# Nanobody substitutions against a bacterial acylphosphatase

Target, bacterial acylphosphatase: MTVRWLVRGRVQGVGFRYFVIRRAQAVGLAGWARNLPDGGVEVVARGTDDQLAALENALRVGPPRAEVTGVERQEVPDDPTLPKSFDIR

Starting nanobody, numbered sequentially along the chain: EVQLVESGGGLVQPGGSLRLSCAASGGTFSSDDMGWFRQAPGKEREFVAAIDLGDGSTAYADSVKGRFTISADNSKNTAYLQMNSLKPEDTAVYYCAKDRNRRNDDWGQGTLVTVSS

Predicted starting complex, target first:
């Protein structure tokens, strides 16, 4: 299953994408995270429901310097071009 | 603000090793995460490795996993990237960065690694 999250708040410039990749690789997710021009962070991941739930819980918390105000979840079609592991774009 | 300066690049044969260093200038690392990125000629910058300076947890790009090791010594304000079993496709300018790259305005000059037969 592939899920897209939009993470909102004070989430850029605070180590958020590094936090995401460490958590995603720890649970075995494939995908990527990137900064958006509007100040949010986009996270796309493919894995099992349990792996995706673990990452989503981490996104709602964020690293210590982040202030997450919202996490929007959207199931999306599987994308065969996703990397084999987790990347930062 | 803290400046990060990369060093340790050079020319090495395939199968060789290099150790890159990332030194903080004008301050300390702090507890923030840091990462290594690289950019080969004519290609986009790609992620290589990251480390949490607080608990030491790491992440690696799939292309370098098992060959590269990221580490840090906070007492010396220095992070390292040990690169083993180097391949020609590892040829790139290597950059270290904290998560301050909302844009590309804070990238330094990097350190060039050339792996050639």
């Amino acid at each position: 299953m592939t899920v897209r999250w939009l993470v909102r708040g004070r989430v850029q410039g605070v180590g958020f994408r590094y936090f995401v990749i460490r958590r995603a690789q720890a649970v075995g997710l494939a995908g990527w995270a990137r900064n958006l021009p509007d100040g949010g962070v986009e996270v796309v991941a493919r894995g099992t429901d349990d792996q995706l739930a673990a990452l989503e819980n981490a996104l709602r918390v964020g690293p210590p310097r982040a202030e997450v105000t919202g996490v929007e979840r959207q199931e999306v079609p599987d994308d065969p071009t996703l990397p084999k592991s987790f990347d930062i774009r | 603000e803290v400046q990060l300066v990369e060093s340790g690049g050079g020319l090495v044969q395939p199968g060789g090793s290099l150790r890159l260093s990332c030194a903080a200038s004008g301050g300390t690392f702090s507890s923030d995460d840091m990462g290594w990125f690289r950019q080969a000629p004519g290609k986009e910058r790609e992620f290589v490795a990251a480390i949490d300076l607080g608990d030491g947890s790491t992440a690696y790009a799939d292309s370098v996993k098992g060959r590269f090791t990221i580490s840090a010594d906070n007492s010396k304000n220095t992070a390292y990237l040990q690169m083993n079993s180097l391949k020609p496709e590892d040829t790139a300018v290597y950059y270290c960065a904290k998560d301050r790259n909302r844009r590309n305005d804070d990238w330094g000059q990097g350190t060039l690694v050339t792996v050639s037969s």

Every structure and binding outcome described here is computed rather than measured.

Candidate 1. D52E, in CDR2, leaves predicted binding about unchanged. The binder's Asp52 packs against target Arg22 and forms a salt bridge with it, whereas the longer glutamate only grazes it. Binder Asp33 also loses its bridge to Arg22, while binder Ala50 gains contact with target Tyr18, perhaps compensating. The starting design remains the parent sequence.

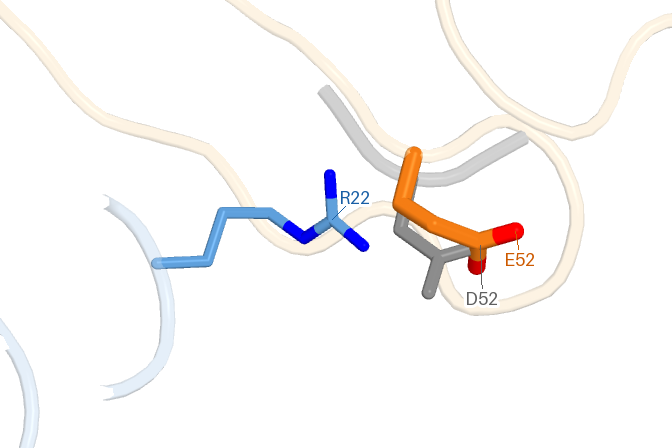
D52E beside target Arg22, with the old side chain gray, the new one orange and target residues blue. Only one of the repeated predictions is pictured each time, with dashes for its possible hydrogen bonds; some don't hold up in repeat predictions, and the text doesn't count them.

Candidate 2. With D33N in CDR1, predicted affinity holds roughly steady. Asparagine keeps aspartate's packing against target Tyr18 and replaces the salt bridge to target Arg22 with a hydrogen bond. Polar contacts in CDR3 also rearrange. A negative charge seems dispensable here, and the substitution is not kept.

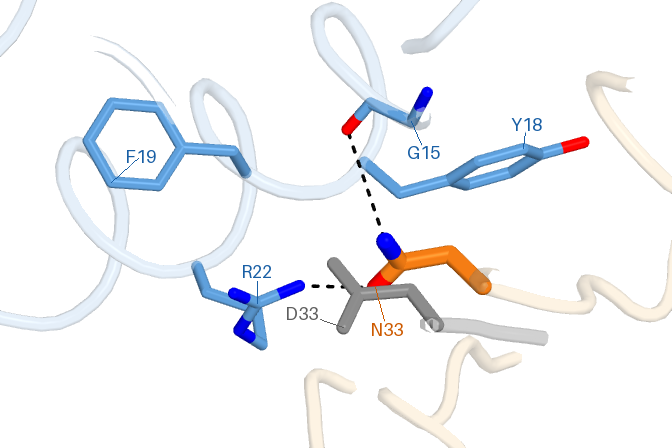
D33N with target Gly15, Tyr18, Phe19 and Arg22.

Candidate 3. G35F, in CDR1, greatly reduces predicted binding, and no reliable complex emerges. The binder's Gly35 lies just at the edge of target Tyr18. Having no side chain, glycine probably leaves space for that ring, which phenylalanine would fill.

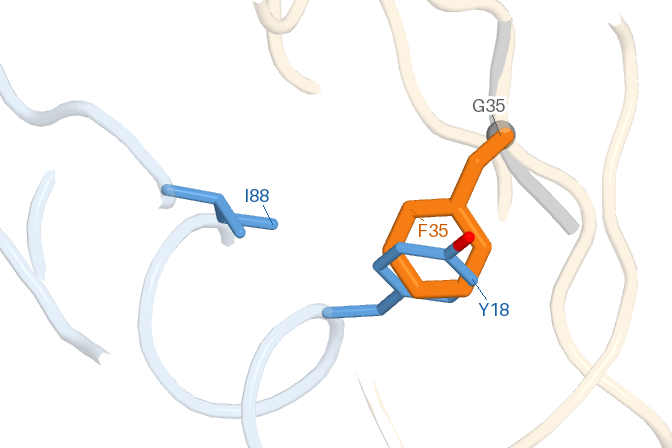
G35F laid onto the parent's pose, near target Tyr18 and Ile88.

Candidate 4. S30W+A59L+D99H underperforms badly in silico, with no dependable binding arrangement. In the parent sequence, Ser30 makes no lasting contact and Ala59 rests against target Arg22. Its CDR3 residue Asp99 pairs with target Arg17 and hydrogen-bonds to the target backbone at Gly15 and Phe16. Losing that network is a plausible cause, but the substitutions are not separated here.

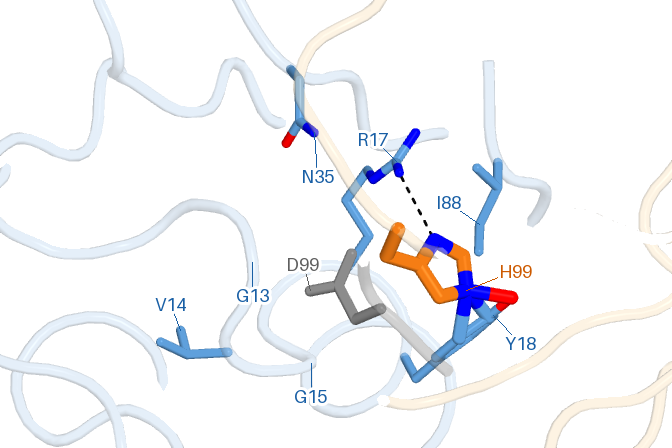
D99H among target Gly13, Val14, Gly15, Arg17, Tyr18, Asn35 and Ile88.

Candidate 5. S31N, in CDR1, makes little difference to predicted affinity. Serine and asparagine both merely brush target Arg65, and new contacts from binder Ala50 and Arg100 bring no clear benefit. The parent sequence stays.

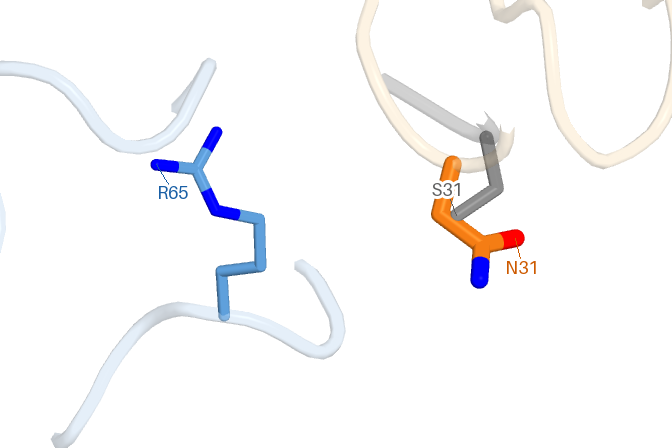
S31N near target Arg65.

Candidate 6. D33V is predicted to stabilize the complex. Valine gives up the salt bridge to target Arg22 but still packs against target Tyr18, and a nonpolar side chain may suit that ring better, with less cost for shedding water. Framework residue Phe47 now meets target Tyr18 and the Asp87 backbone, and binder Ser31 gains a backbone hydrogen bond to target Arg65, although binder Asp32 loses its bridge to that arginine. This becomes the parent sequence.

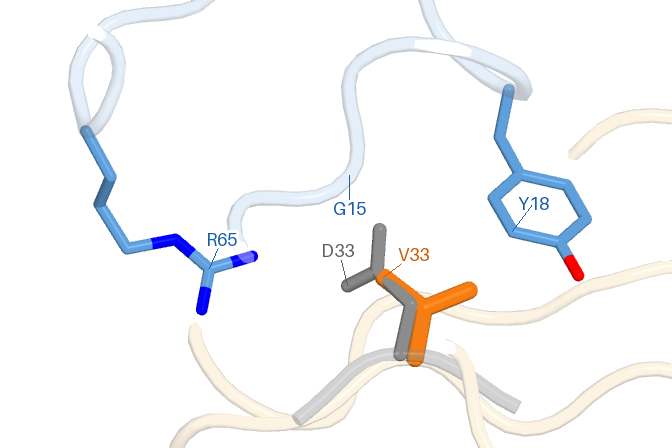
D33V with target Gly15, Tyr18 and Arg65, the old binder laid onto the new pose.

Candidate 7. For S31D+V33I+S57W, predicted affinity falls steeply. On the binder, Asp31 loses serine's link to target Arg65, Ile33 still meets target Tyr18, and Trp57 packs against target Arg22 where serine made a hydrogen bond. The nanobody shifts, breaking framework contacts with target Tyr18 and Gln25. Added bulk may be responsible, though no single substitution can be blamed.

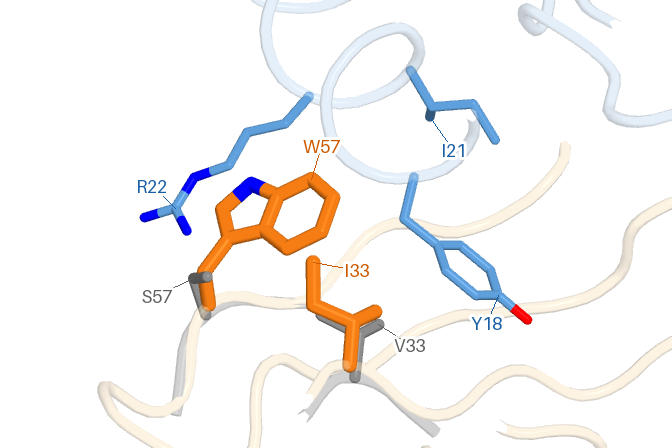
S57W and V33I with target Tyr18, Ile21 and Arg22, the old binder laid onto the new pose.

Candidate 8. R102S, in CDR3, leaves predicted binding essentially unchanged and is not adopted. The arginine only skims target Gln12, Asn35 and Pro37, so little is sacrificed. Serine adds a backbone hydrogen bond to Gln12, while binder Ser31 loses its bond to target Arg65.

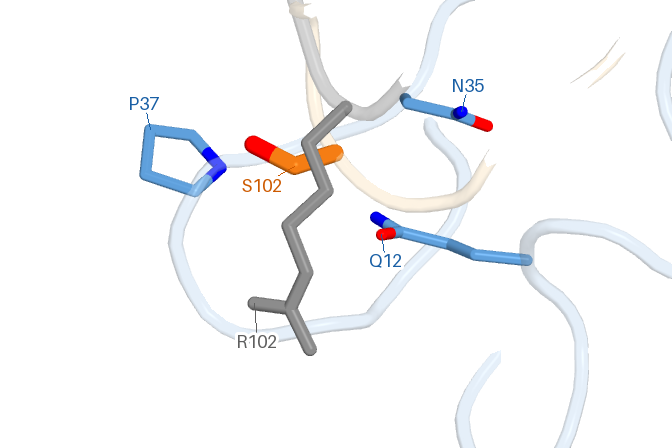
R102S near target Gln12, Asn35 and Pro37.

Candidate 9. N101P, in CDR3, is predicted to destabilize the complex. The binder's Asn101 makes a backbone hydrogen bond to target Asn35, but proline holds no lasting contact. Proline lacks an amide hydrogen and restricts backbone shape, either of which could explain the loss.

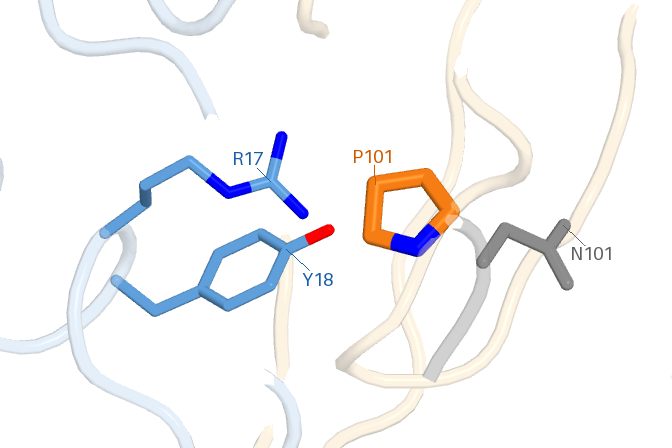
N101P with target Arg17 and Tyr18.

Candidate 10. D32Q+T58E+R102H performs much like the parent sequence in silico and is set aside. Binder Gln32 packs more closely against target Arg65 than aspartate does, Glu58 stays as marginal to target Arg22 as threonine, and His102 only grazes target Arg17. All three positions start with faint contacts, which may explain the tolerance.

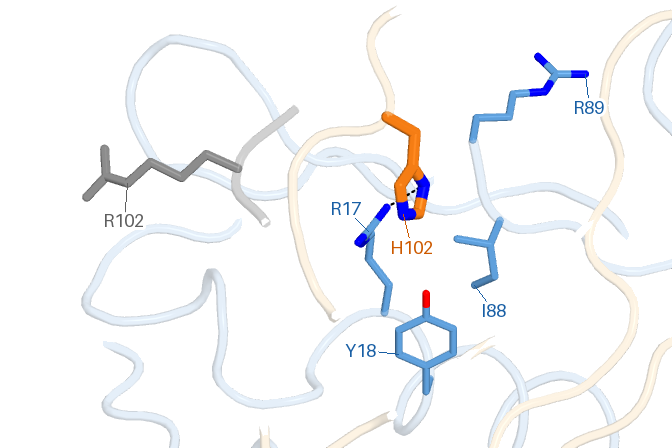
R102H with target Arg17, Tyr18, Ile88 and Arg89, the old binder laid onto the new pose.

Candidate 11. With S31E, predicted affinity rises. Glutamate keeps serine's backbone hydrogen bond to target Arg65, so the contacts do not explain the gain. Longer-range attraction to the arginine is possible, although aspartate here belonged to an unfavorable combination in candidate 7. Glu31 joins the parent sequence.

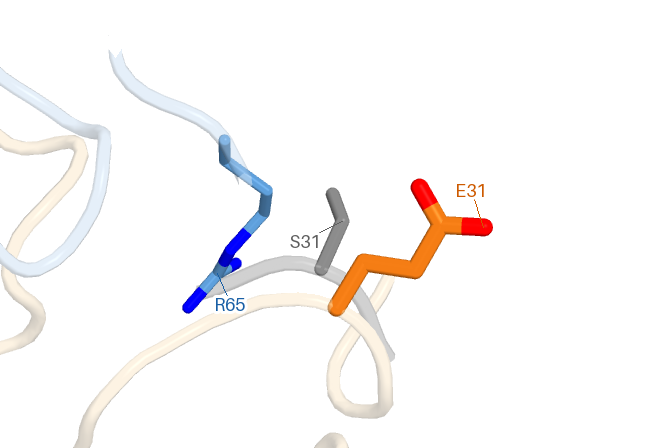
S31E beside target Arg65.

Candidate 12. S57E+A59E+D99I sharply reduces predicted binding and yields no trustworthy complex. The parent's Ser57 and Ala59 both contact target Arg22, so glutamates might seem complementary. Isoleucine, however, cannot reproduce Asp99's salt bridge to target Arg17 or its hydrogen bonds to the target backbone. Suspicion again falls on position 99, without isolating it.

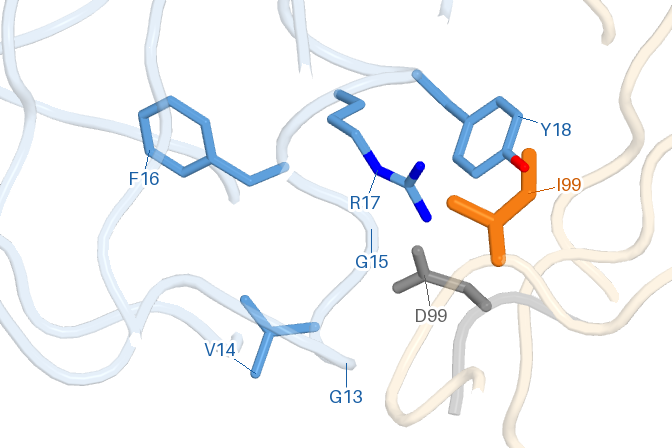
D99I laid onto the parent's pose, with target Gly13, Val14, Gly15, Phe16, Arg17 and Tyr18.

Candidate 13. D32Y, in CDR1, underperforms in silico. Tyrosine packs against target Arg65, which aspartate hardly reaches, but binder Glu31 loses its backbone hydrogen bond to that residue. The lost bond may outweigh both the new packing and the relief of a like-charge approach between binder Arg100 and Arg65.

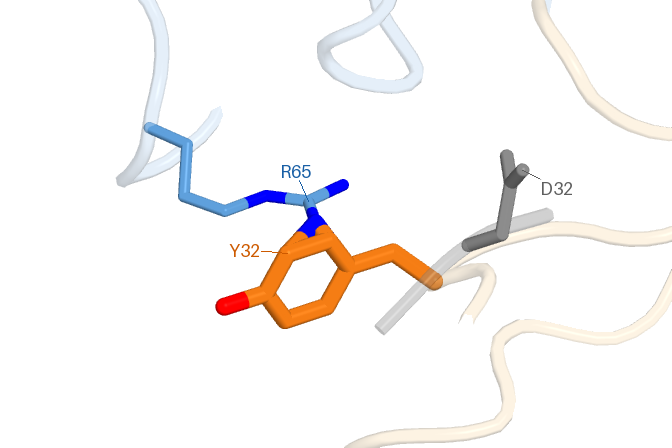
D32Y beside target Arg65.

Candidate 14. With D32Y+R100S+R103G, predicted binding is improved. Binder Tyr32 now has no lasting target contact. Ser100 replaces an arginine lying close to the like-charged target Arg65 and forms a backbone-to-backbone hydrogen bond with target Gly13. Gly103 replaces an uninvolved arginine and bonds through its backbone to target Gln12, against which binder Asn101 now packs. Since D32Y alone is unfavorable, the gain probably involves the CDR3 pair, whose smaller, neutral residues may let the loop settle closer. All three enter the parent sequence.

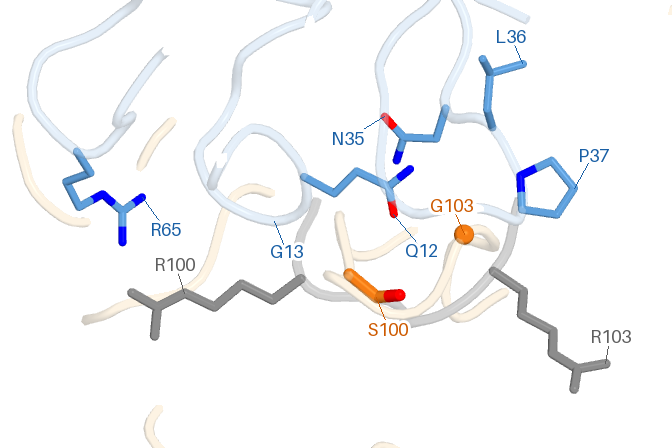
R100S and R103G with target Gln12, Gly13, Asn35, Leu36, Pro37 and Arg65.

Candidate 15. Under G35E, predicted affinity falls a long way. Glutamate scarcely reaches target Arg17, while target Tyr18 loses binder Phe37 and Phe47 and meets binder Asp52 and Ser57 instead. Together with G35F, this suggests that a large side chain here, aromatic or charged, takes room the tyrosine needs.

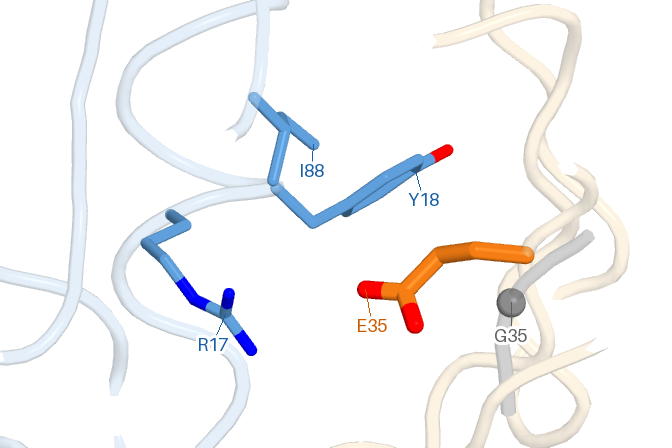
G35E with target Arg17, Tyr18 and Ile88.

Candidate 16. D99H is predicted to destabilize the complex severely, leaving no credible pose. The parent's Asp99 bridges to target Arg17 and hydrogen-bonds to target Asn35 and the Gly13 and Gly15 backbone. Histidine is bulkier and lacks the negative charge, so it probably cannot serve these partners. This substitution alone could account for the outcome of candidate 4.

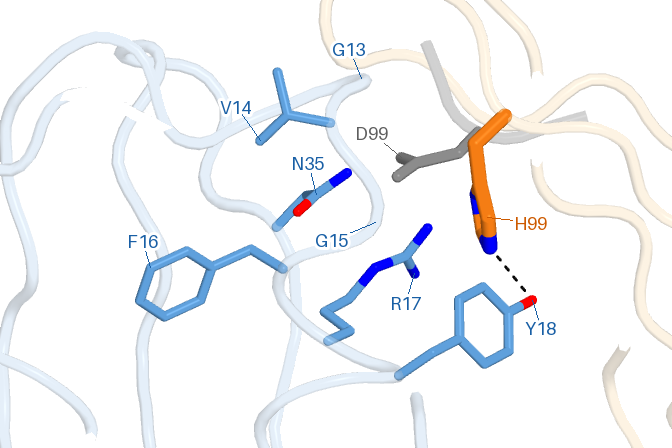
D99H among target Gly13, Val14, Gly15, Phe16, Arg17, Tyr18 and Asn35.

Candidate 17. S100F underperforms by a wide margin in silico. Serine's backbone bond to target Gly13 disappears, and phenylalanine packs against target Arg17, Tyr18 and Ile88. The nanobody moves, and its Phe37 and Phe47 lose Tyr18. The new ring seems to compete with the framework for the same patch.

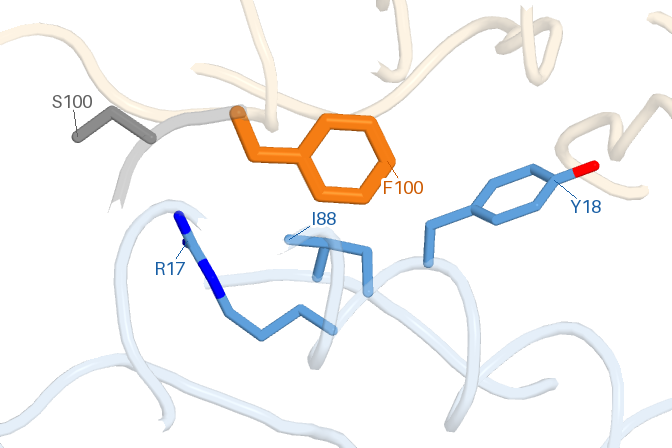
S100F with target Arg17, Tyr18 and Ile88, the old binder laid onto the new pose.

Candidate 18. For A50V+S100I+R102G, predicted binding is heavily reduced, and no convincing complex forms. The parent's Ala50 packs against target Tyr18, its Ser100 bonds to target Gly13, and its Arg102 hardly contacts target Gln12. Since position 102 tolerated earlier changes, the branched side chains at 50 and 100 are likelier causes, though neither is isolated.

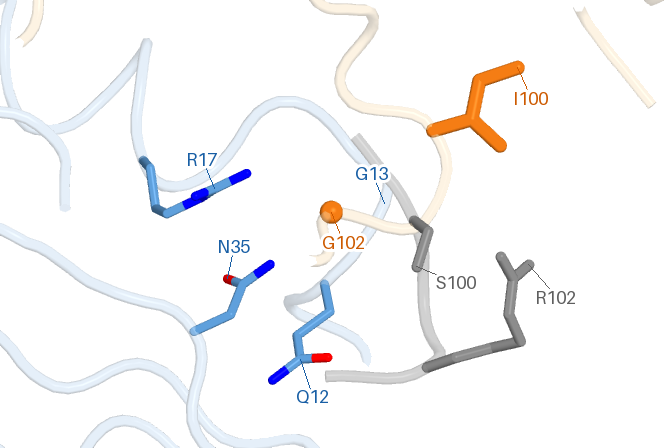
S100I and R102G with target Gln12, Gly13, Arg17 and Asn35.

The best design overall is candidate 14, carrying S31E+D32Y+D33V+R100S+R103G. It has a confidently modelled interface and far outperforms the starting nanobody in silico.

Final sequence: EVQLVESGGGLVQPGGSLRLSCAASGGTFSEYVMGWFRQAPGKEREFVAAIDLGDGSTAYADSVKGRFTISADNSKNTAYLQMNSLKPEDTAVYYCAKDSNRGNDDWGQGTLVTVSS

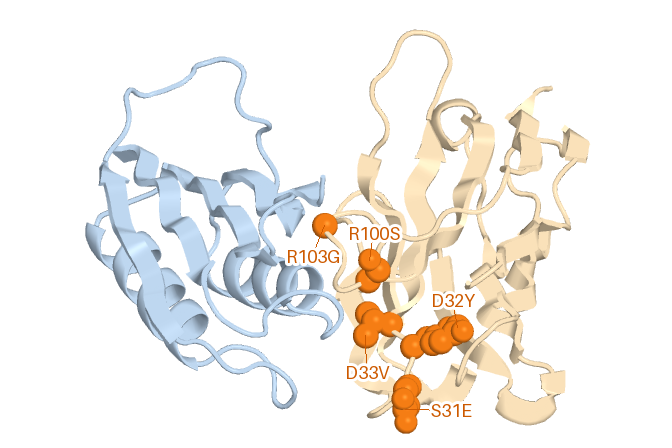
The final complex, with the target pale blue, the binder pale orange and side chains that differ from the start as orange spheres.

The predictions favor a nonpolar cradle for target Tyr18, built from binder Val33, Phe37, Phe47 and Ala50, with Gly35 apparently leaving room. The two phenylalanines also cover target Ile88. In CDR3, they favor aspartate at 99, engaging target Arg17, Asn35 and the backbone around Gly13 to Gly15, with binder Asp105 also pairing with Arg17. Small, neutral residues at 100 and 103, favored as a pair, accompany backbone bonds to target Gly13 and Gln12. At the rim, glutamate is preferred at binder position 31 near target Arg65, while position 102 is permissive.

The predictions argue against replacing Asp99, placing large side chains at 35, or introducing bulky hydrophobic residues at 100 or proline at 101. Salt bridges to target Arg22 appear expendable, and added packing is not expected to help when it pulls the framework away from Tyr18.